# A nanobody against a DUF306 domain-containing protein

The target is a DUF306 domain-containing protein from Pseudomonadota, and the sequence here may be just one domain of it. The site is a surface made mostly of β-strands, with a short stretch of loop at its edge.

Target sequence: MFNRTAKLTGMMILALMLTGCVSSGGIDPAVGNWNVVAVSALGTDEQTIVINNDMTGLLKAQGQDFTLRNVVSDSGALTFDVTFSIQGIDISAKFMGAIDGDAIKGELVTQFGNASVTGSRES

The binder is a 114-residue nanobody, or VHH, with this starting sequence: QVQLQESGGGLVQAGGSLRLSCAASGSDVSDDDVGWYRQAPGKQREFVAISFPSRTVYAGSVKGRFTISRDNAKNTVYLQMNSLEPEDTAVYYCNVMRPSADYWGQGTQVTVSA

Backbone model:
């Protein structure tokens, strides 16, 4: 029984403490750039959803950026509001869906119809 | 193409349980993400749960009470609903969303009485 056994014990305790602290301070899994496809009665549209660390974000569609509002991420459930324009008419939409790792899925809901959204994290 | 049929809805007292089924035909959905959504009268359709390959994500209002399971041999996905509340009253839809198309069932009514 030599002091080398005590060094291994100390290192295990330190590793447990570091693992615990680091794990509790992680970045929200919704944060990142999401390449998605929206499917609706109007057809298919490729878009990007950007979620920032401060729970701000953008919907990038048709060469335009639309600011997200009320972004909420909770245990993989993701919701946000966005207003975009089609032919000069503002359309308020709510996204409701989920993320798991690099996968995202949900629905953009508007008073004029819904779009199914599927996609993946860009990087 | 995929066709989806929900069943198992009905009238149940608060605190009760129901199991909904989503039977798929026309294509195998074993590798698809399968979702459950609901729409109450006068409200927008809302996410209930989505089964990804690695895990299932639930809306906060149903977490701990609802569970998705699958029977791939029957090409069927289930939603087990426990501890039902009047606020769970809605038409429930199952869904398979693929990049180029999305598929919905016709819905099944769930009514939870006080």
């Amino acid at each position: 029984m030599f002091n080398r056994t005590a060094k291994l014990t100390g290192m295990m305790i330190l590793a447990l403490m570091l693992t615990g602290c680091v794990s509790s301070g992680g970045i929200d899994p919704a944060v990142g750039n999401w390449n998605v496809v929206a499917v609706s009665a109007l057809g298919t549209d490729e878009q990007t959803i950007v979620i920032n660390n401060d729970m701000t974000g953008l919907l990038k569609a048709q060469g335009q950026d639309f600011t997200l509002r009320n972004v909420v991420s909770d245990s993989g459930a993701l919701t946000f509001d966005v207003t975009f324009s089609i032919q000069g008419i503002d359309i308020s939409a709510k996204f409701m869906g989920a993320i798991d790792g690099d996968a995202i899925k949900g629905e953009l809901v508007t008073q004029f119809g819904n779009a199914s959204v599927t996609g993946s994290r860009e990087s | 193409q995929v066709q989806l049929q929900e069943s198992g809805g009905g009238l149940v007292q608060a605190g009760g349980s129901l199991r909904l089924s989503c039977a798929a035909s026309g294509s195998d959905v074993s590798d698809d993400d399968v979702g459950w959504y609901r729409q109450a009268p006068g409200k927008q359709r809302e996410f209930v749960a989505i089964s990804f390959p690695s895990r299932t994500v639930y809306a906060g209002s149903v977490k701990g009470r609802f569970t998705i399971s699958r029977d791939n041999a029957k090409n069927t996905v289930y939603l087990q609903m426990n501890s039902l509340e009047p606020e769970d009253t809605a038409v429930y839809y199952c869904n398979v969303m693929r990049p180029s198309a999305d598929y919905w069932g016709q819905g099944t009514q769930v009514t939870v009485s006080a």

Numbering runs sequentially along each chain rather than following an antibody convention. All structures and outcomes here are computed, not measured.

At the outset, the nanobody's CDR2 lies over target residues Ala98 to Lys105, and its CDR3 reaches Lys105, Ser116 and Thr118. CDR1 also meets Lys105, while framework residues cover the target's Met96, Glu107 and Val109. Each variant is built on and compared with the template, meaning the best design up to that point.

## The Asp100 edge and the Ser116 strand

The S54R substitution is predicted to enhance affinity for the target. In CDR2, Ser54 makes a hydrogen bond to the target's Asp100, and arginine replaces this with a salt bridge. A positive charge plausibly suits that carboxylate better than a neutral hydroxyl does. This variant becomes the template.

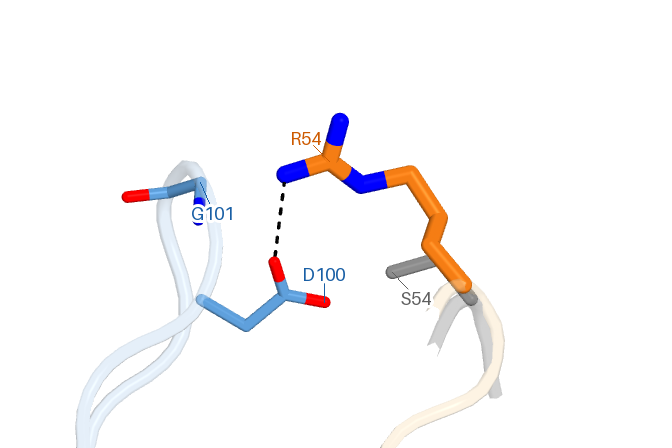
S54R near target Asp100 and Gly101, with the old side chain in gray, the new one in orange and the target's residues in blue. The close-ups each come from a single predicted structure, whose polar contacts are dashed; the discussion ignores those that don't recur across predictions.

Applied to this template, D102I is predicted to be highly detrimental to binding. Asp102, in CDR3, touches the target's Ser116 and forms a hydrogen bond with it. Isoleucine still touches Ser116 and also reaches target Val39, but its side chain cannot make that bond. Neither the extra nonpolar contact nor a new hydrogen bond from binder Gln44 to the backbone of target Thr110 appears to compensate, so Asp102 stays.

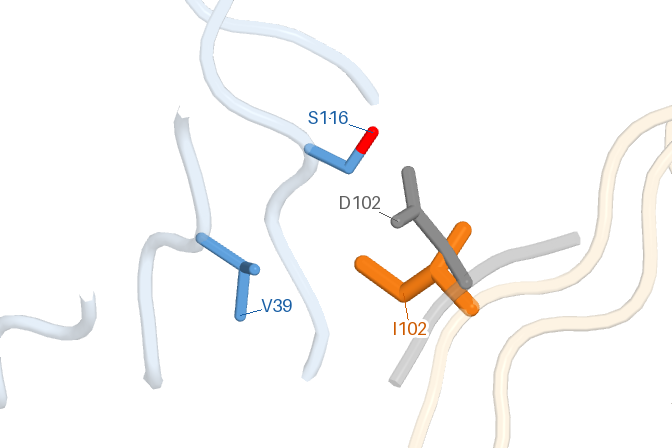
D102I beside target Val39 and Ser116.

For M97I, the computed verdict is strongly unfavorable. Met97 of CDR3 lies across the target's Gly106, Ser116 and Thr118 and makes a backbone hydrogen bond with Lys105. Isoleucine keeps Ser116 and Thr118 and leans against Lys105 and Val117, but gives up Gly106 and the backbone bond.

Elsewhere, binder Asp33 loses its salt bridge to Lys105, while binder Asn95 gains a hydrogen bond to that lysine and Ile50 picks up target Gly97. A β-branched side chain probably fits less well than flexible methionine and disturbs the arrangement around the lysine. The template keeps Met97.

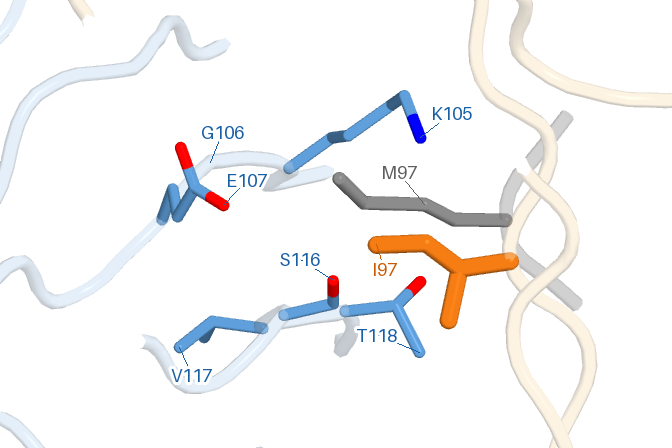
M97I among target Lys105, Gly106, Glu107, Ser116, Val117 and Thr118.

## Around Lys105 and Ala98

With D33S, predicted binding falls far below the template's. Asp33 in CDR1 rests against the target's Lys105 and pairs with its charge. Serine stays in contact, and binder Phe52 now touches the lysine too, but the salt bridge is gone. The charge pairing seems to be what counts here, and the substitution is dropped.

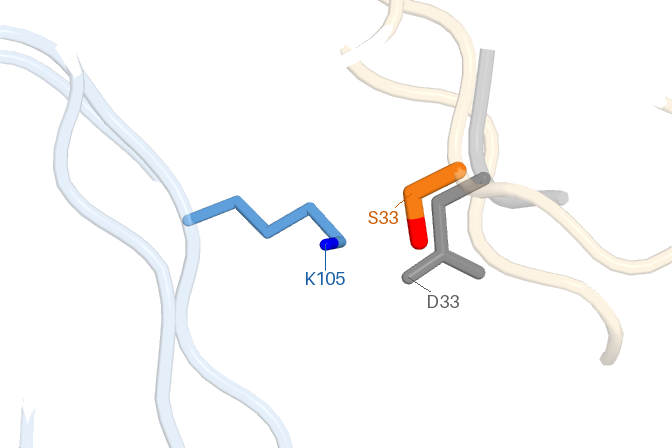
D33S next to target Lys105.

The I50G substitution sharply reduces predicted affinity. Ile50, in CDR2, sits against the target's Ala98 and Lys105. With glycine there, the nanobody cannot be placed reliably on the target, so there are no new contacts to interpret. Removing the side chain presumably leaves a gap where nonpolar surfaces met, and Ile50 is retained.

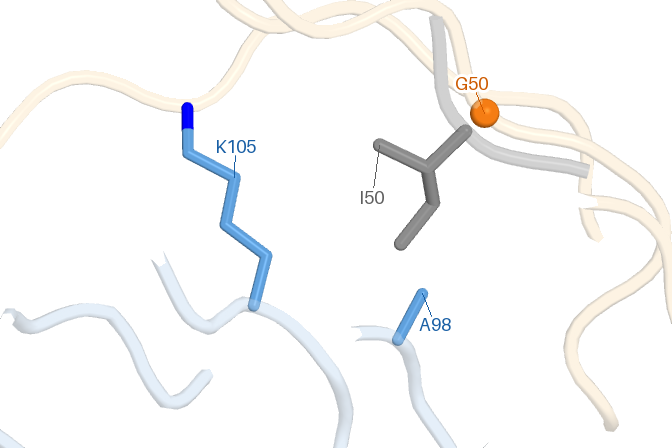
I50G overlaid on the template's pose, with target Ala98 and Lys105.

D33A is expected to do great harm to binding. Alanine offers the target's Lys105 neither a charge nor a hydrogen-bond partner, and the modelled complex is too uncertain to read. As with serine, the loss of the carboxylate is the likely cause. Asp33 remains.

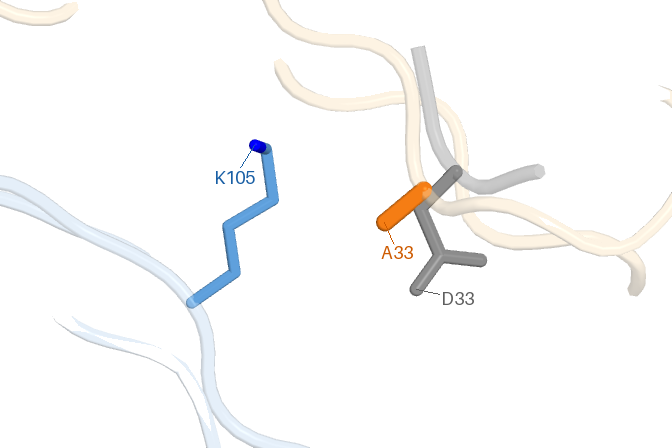
D33A alongside target Lys105.

The prediction for F52W comes out heavily unfavorable. The ring of Phe52 in CDR2 covers the target's Ala98, Ile99, Asp100 and Ala103. Tryptophan is also aromatic, yet it yields no dependable binding mode. The larger indole may simply not fit so close to the target's strands, and the template is unchanged.

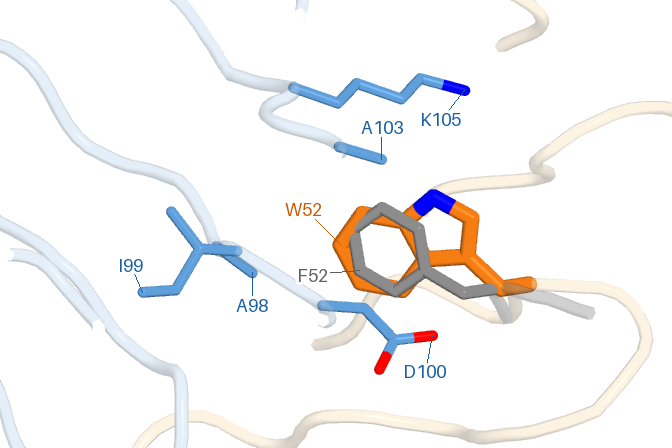
F52W with target Ala98, Ile99, Asp100, Ala103 and Lys105.

Putting D33V on the binder takes predicted binding a long way down. Valine is near aspartate in size but cannot pair with the target's Lys105, and the complex again has no trustworthy arrangement. Serine, alanine and valine all lack the negative charge, which is the simplest explanation for their shared result. Asp33 is kept.

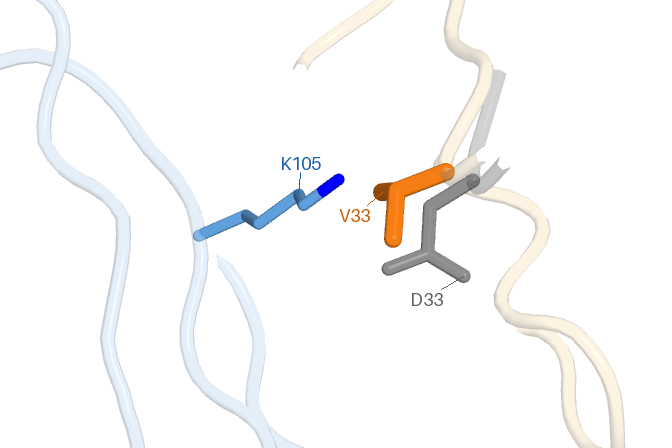
D33V superimposed on the template's pose, near target Lys105.

The I50D substitution is predicted to weaken affinity greatly. An aspartate might in principle pair with the target's Lys105, but it also brings a charge to the methyl group of Ala98, and no convincing placement emerges. Taken with glycine, this suggests that position 50 needs nonpolar bulk, so isoleucine stays.

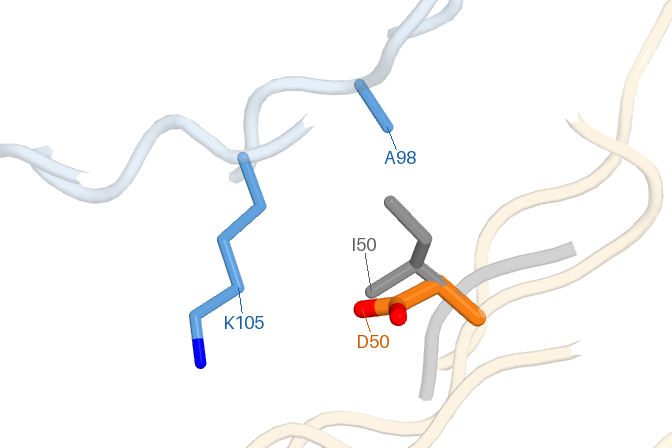
I50D laid onto the template's pose, beside target Ala98 and Lys105.

## The rim of the site, at CDR3 and CDR2

In the model, P99G is very damaging to binding. Pro99 in CDR3 only grazes the target's Val37, Val39 and Thr118, and glycine keeps just a faint contact with Thr118. The more telling changes lie elsewhere: binder Met97 loses its backbone hydrogen bond to Lys105, and Phe47 comes off target Ala98, although Phe52 gains contact with Lys105. Proline restricts the backbone and may hold the loop in a shape that glycine cannot maintain. It remains in the template.

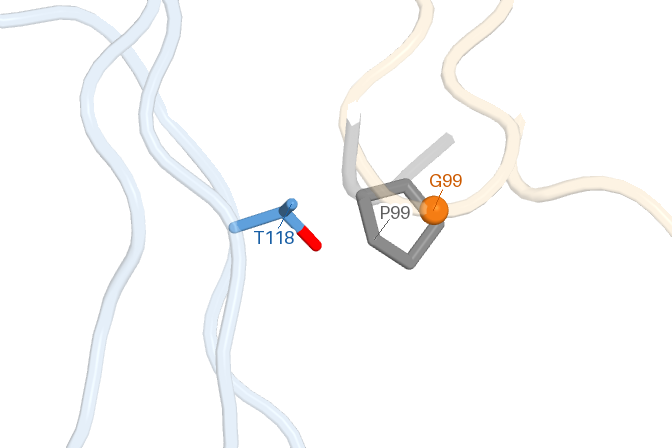
P99G near target Thr118.

R55K is judged a large setback for predicted binding. Arg55 of CDR2 lies against the target's Asp100 and forms a salt bridge with it. Lysine preserves the charge and the contact but not the bridge, and the contact that binder Phe52 gains with target Lys105 does not make up for it. The longer reach and broad guanidinium group of arginine probably matter, so Arg55 is retained.

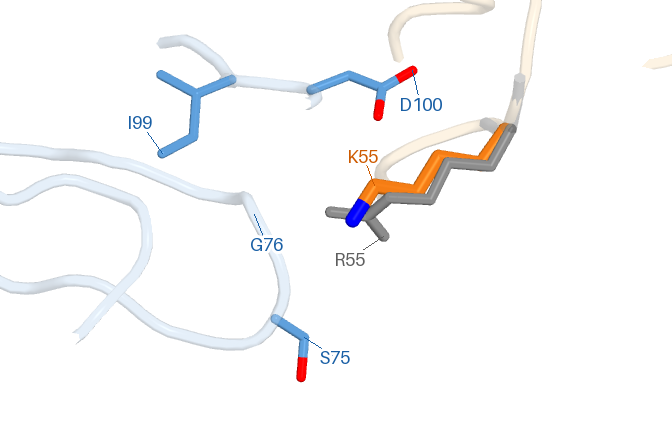
R55K with target Ser75, Gly76, Ile99 and Asp100.

With P99Y, computed binding is down relative to the template. Where proline made only glancing contacts, tyrosine settles against the target's Val37 and forms a hydrogen bond to the target's Glu46. Those additions do not explain a loss. Like glycine, though, tyrosine lacks proline's backbone constraint, which may be worth more than the new contacts. Pro99 stays.

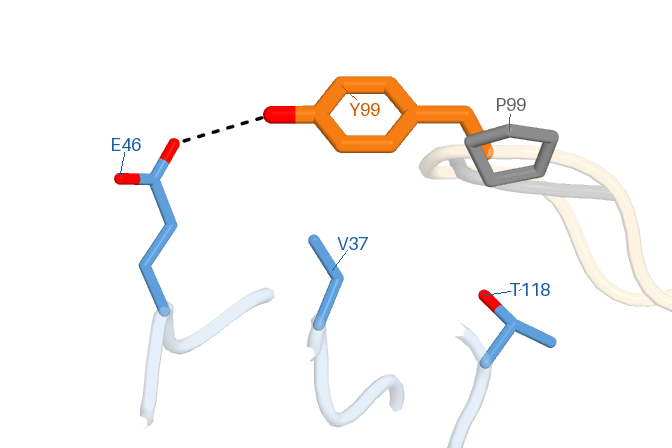
P99Y among target Val37, Glu46 and Thr118.

The R98L substitution raises predicted affinity. This CDR3 position only brushes the target's Thr118, whether it holds arginine or leucine, so the contacts do not account for the gain. Removing a positive charge from a loop that approaches target Lys105 could help, but that is conjecture. Leu98 joins Arg54 in the new template.

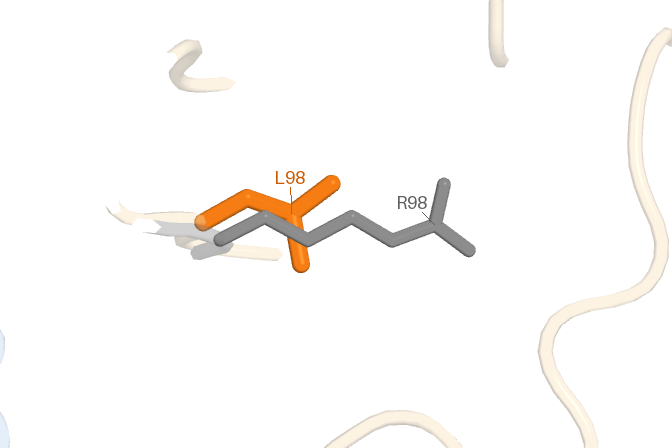
R98L, with no target residue close enough to be drawn.

## The Ala98–Ala103 patch and the CDR3 flank

On the current template, F52H is predicted to be severely detrimental. Histidine puts a smaller, more polar ring where phenylalanine covered the target's Ala98, Ile99, Asp100 and Ala103, and the nanobody's position becomes uncertain. Having an aromatic ring is apparently not enough for this patch, and Phe52 is kept.

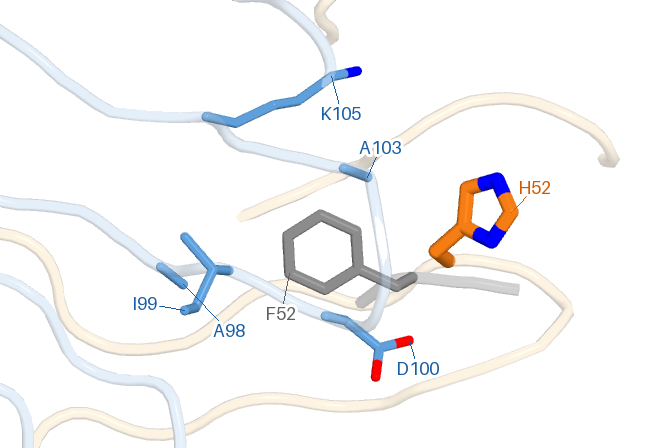
F52H overlaid on the template's pose, with target Ala98, Ile99, Asp100, Ala103 and Lys105.

The modelled verdict on F52R is strongly negative. Although the target's Asp100 is nearby, arginine gives no credible complex. A flexible, charged chain is probably a poor substitute for a flat nonpolar ring over the two target alanines, particularly with Lys105 close by. The substitution is not carried forward.

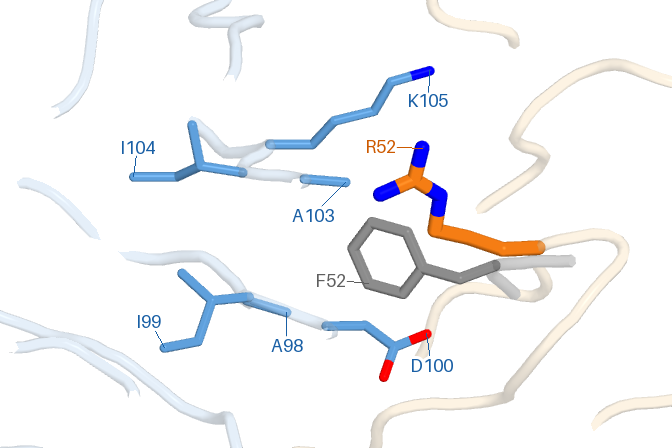
F52R superimposed on the template's pose, with target Ala98, Ile99, Asp100, Ala103, Ile104 and Lys105.

D102S moves predicted binding up from the template. Serine keeps the hydrogen bond to the target's Ser116 while making less contact with it otherwise, and binder Tyr37 loses its contact with target Glu107. Set beside the isoleucine variant, this suggests that position 102 needs a hydrogen-bonding group but not a charge. A neutral hydroxyl may cost less to strip of water than a carboxylate. Ser102 enters the template.

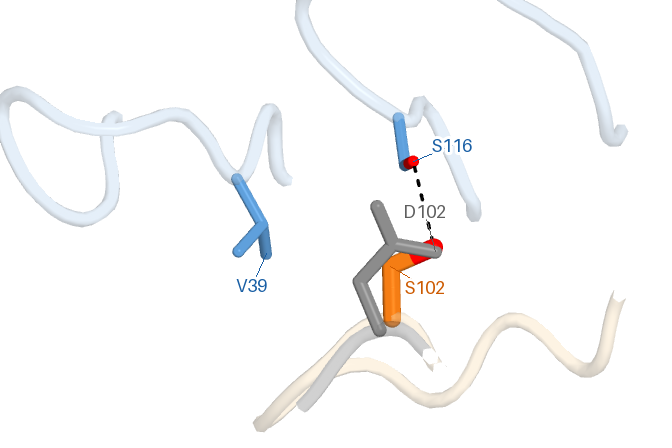
D102S beside target Val39 and Ser116.

The F52Y substitution greatly lowers predicted affinity. Tyrosine preserves the ring's contacts with the target's Ala98, Ile99, Asp100 and Ala103, and adds hydrogen bonds to the backbone of Ala98 and Lys105. The only visible loss is between binder Phe47 and target Ala77, so the contacts hardly explain the size of the drop. Accommodating the hydroxyl may shift the nanobody, in keeping with a patch that is sensitive to both size and polarity. Phe52 remains.

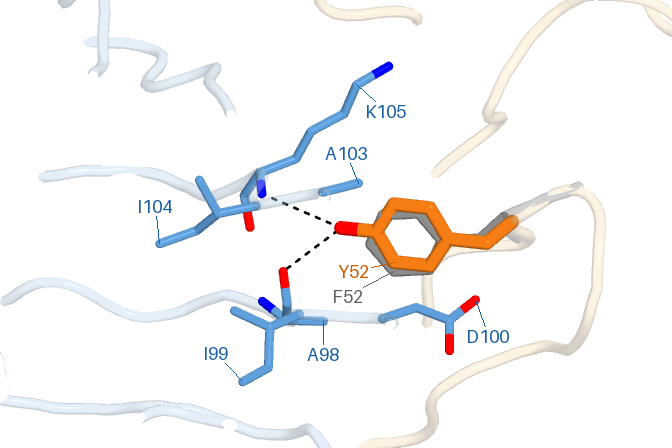
F52Y among target Ala98, Ile99, Asp100, Ala103, Ile104 and Lys105.

A101S is predicted to be essentially neutral for binding. Alanine and serine at this CDR3 position both just skim the target's Val39, and the hydroxyl finds no partner on the target. Binder Ile50 loses contact with target Ala98, with little apparent consequence. The template keeps Ala101.

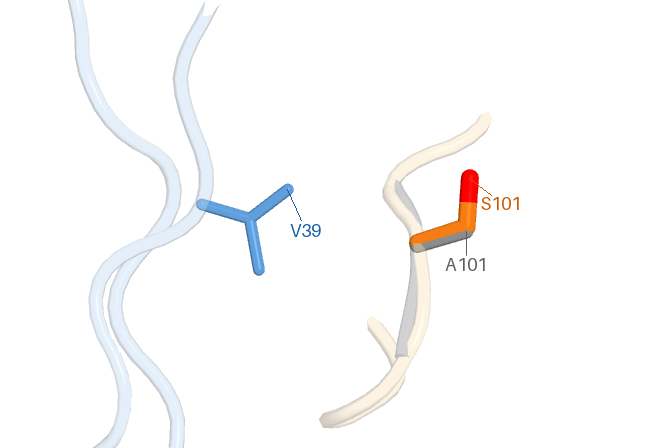
A101S near target Val39.

## The interface as a whole

The best design overall carries S54R/R98L/D102S. Its predicted binding is far better than that of the starting nanobody, and its interface is modelled with confidence.

Final sequence: QVQLQESGGGLVQAGGSLRLSCAASGSDVSDDDVGWYRQAPGKQREFVAISFPRRTVYAGSVKGRFTISRDNAKNTVYLQMNSLEPEDTAVYYCNVMLPSASYWGQGTQVTVSA

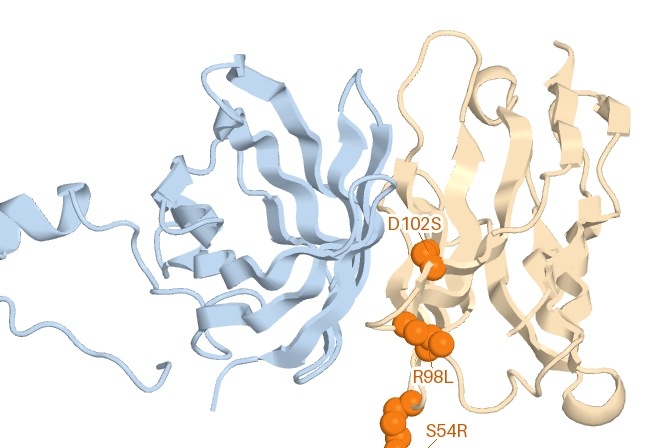
The whole final complex, with the target in pale blue, the binder in pale orange and the side chains that differ from the start as orange spheres.

The predictions favor a binder organized around the target's Lys105, Ala98 and Asp100. Lys105 calls for a carboxylate at binder position 33 and a backbone hydrogen bond from Met97, whose unbranched side chain lies along Gly106, Ser116 and Thr118. The surface around Ala98 suits nonpolar bulk from Ile50 and a plain phenyl ring from Phe52. Asp100 favors arginine at position 55. Arginine at 54 also helps, although its salt bridge is absent from the final model, which leaves the reason less certain.

In CDR3, the models prefer a small neutral hydrogen-bonding residue at 102, facing target Ser116, and proline at 99. Leucine does better than arginine at 98 for reasons the contacts do not reveal, and 101 accepts alanine or serine. Binder Gln44, Arg45, Glu46, Phe47, Val57, Lys63 and Trp104 complete the interface, including a salt bridge from Arg45 to target Glu107, but none was varied.

The predictions argue against neutralizing binder position 33, emptying or charging 50, introducing a β-branch at 97, or making 102 hydrophobic. They also disfavor replacing Pro99, exchanging Arg55 for lysine, or putting anything larger or more polar at 52. Extra contacts alone are a poor guide on this target, since the tyrosines at 52 and 99 both add hydrogen bonds and are still predicted to weaken binding.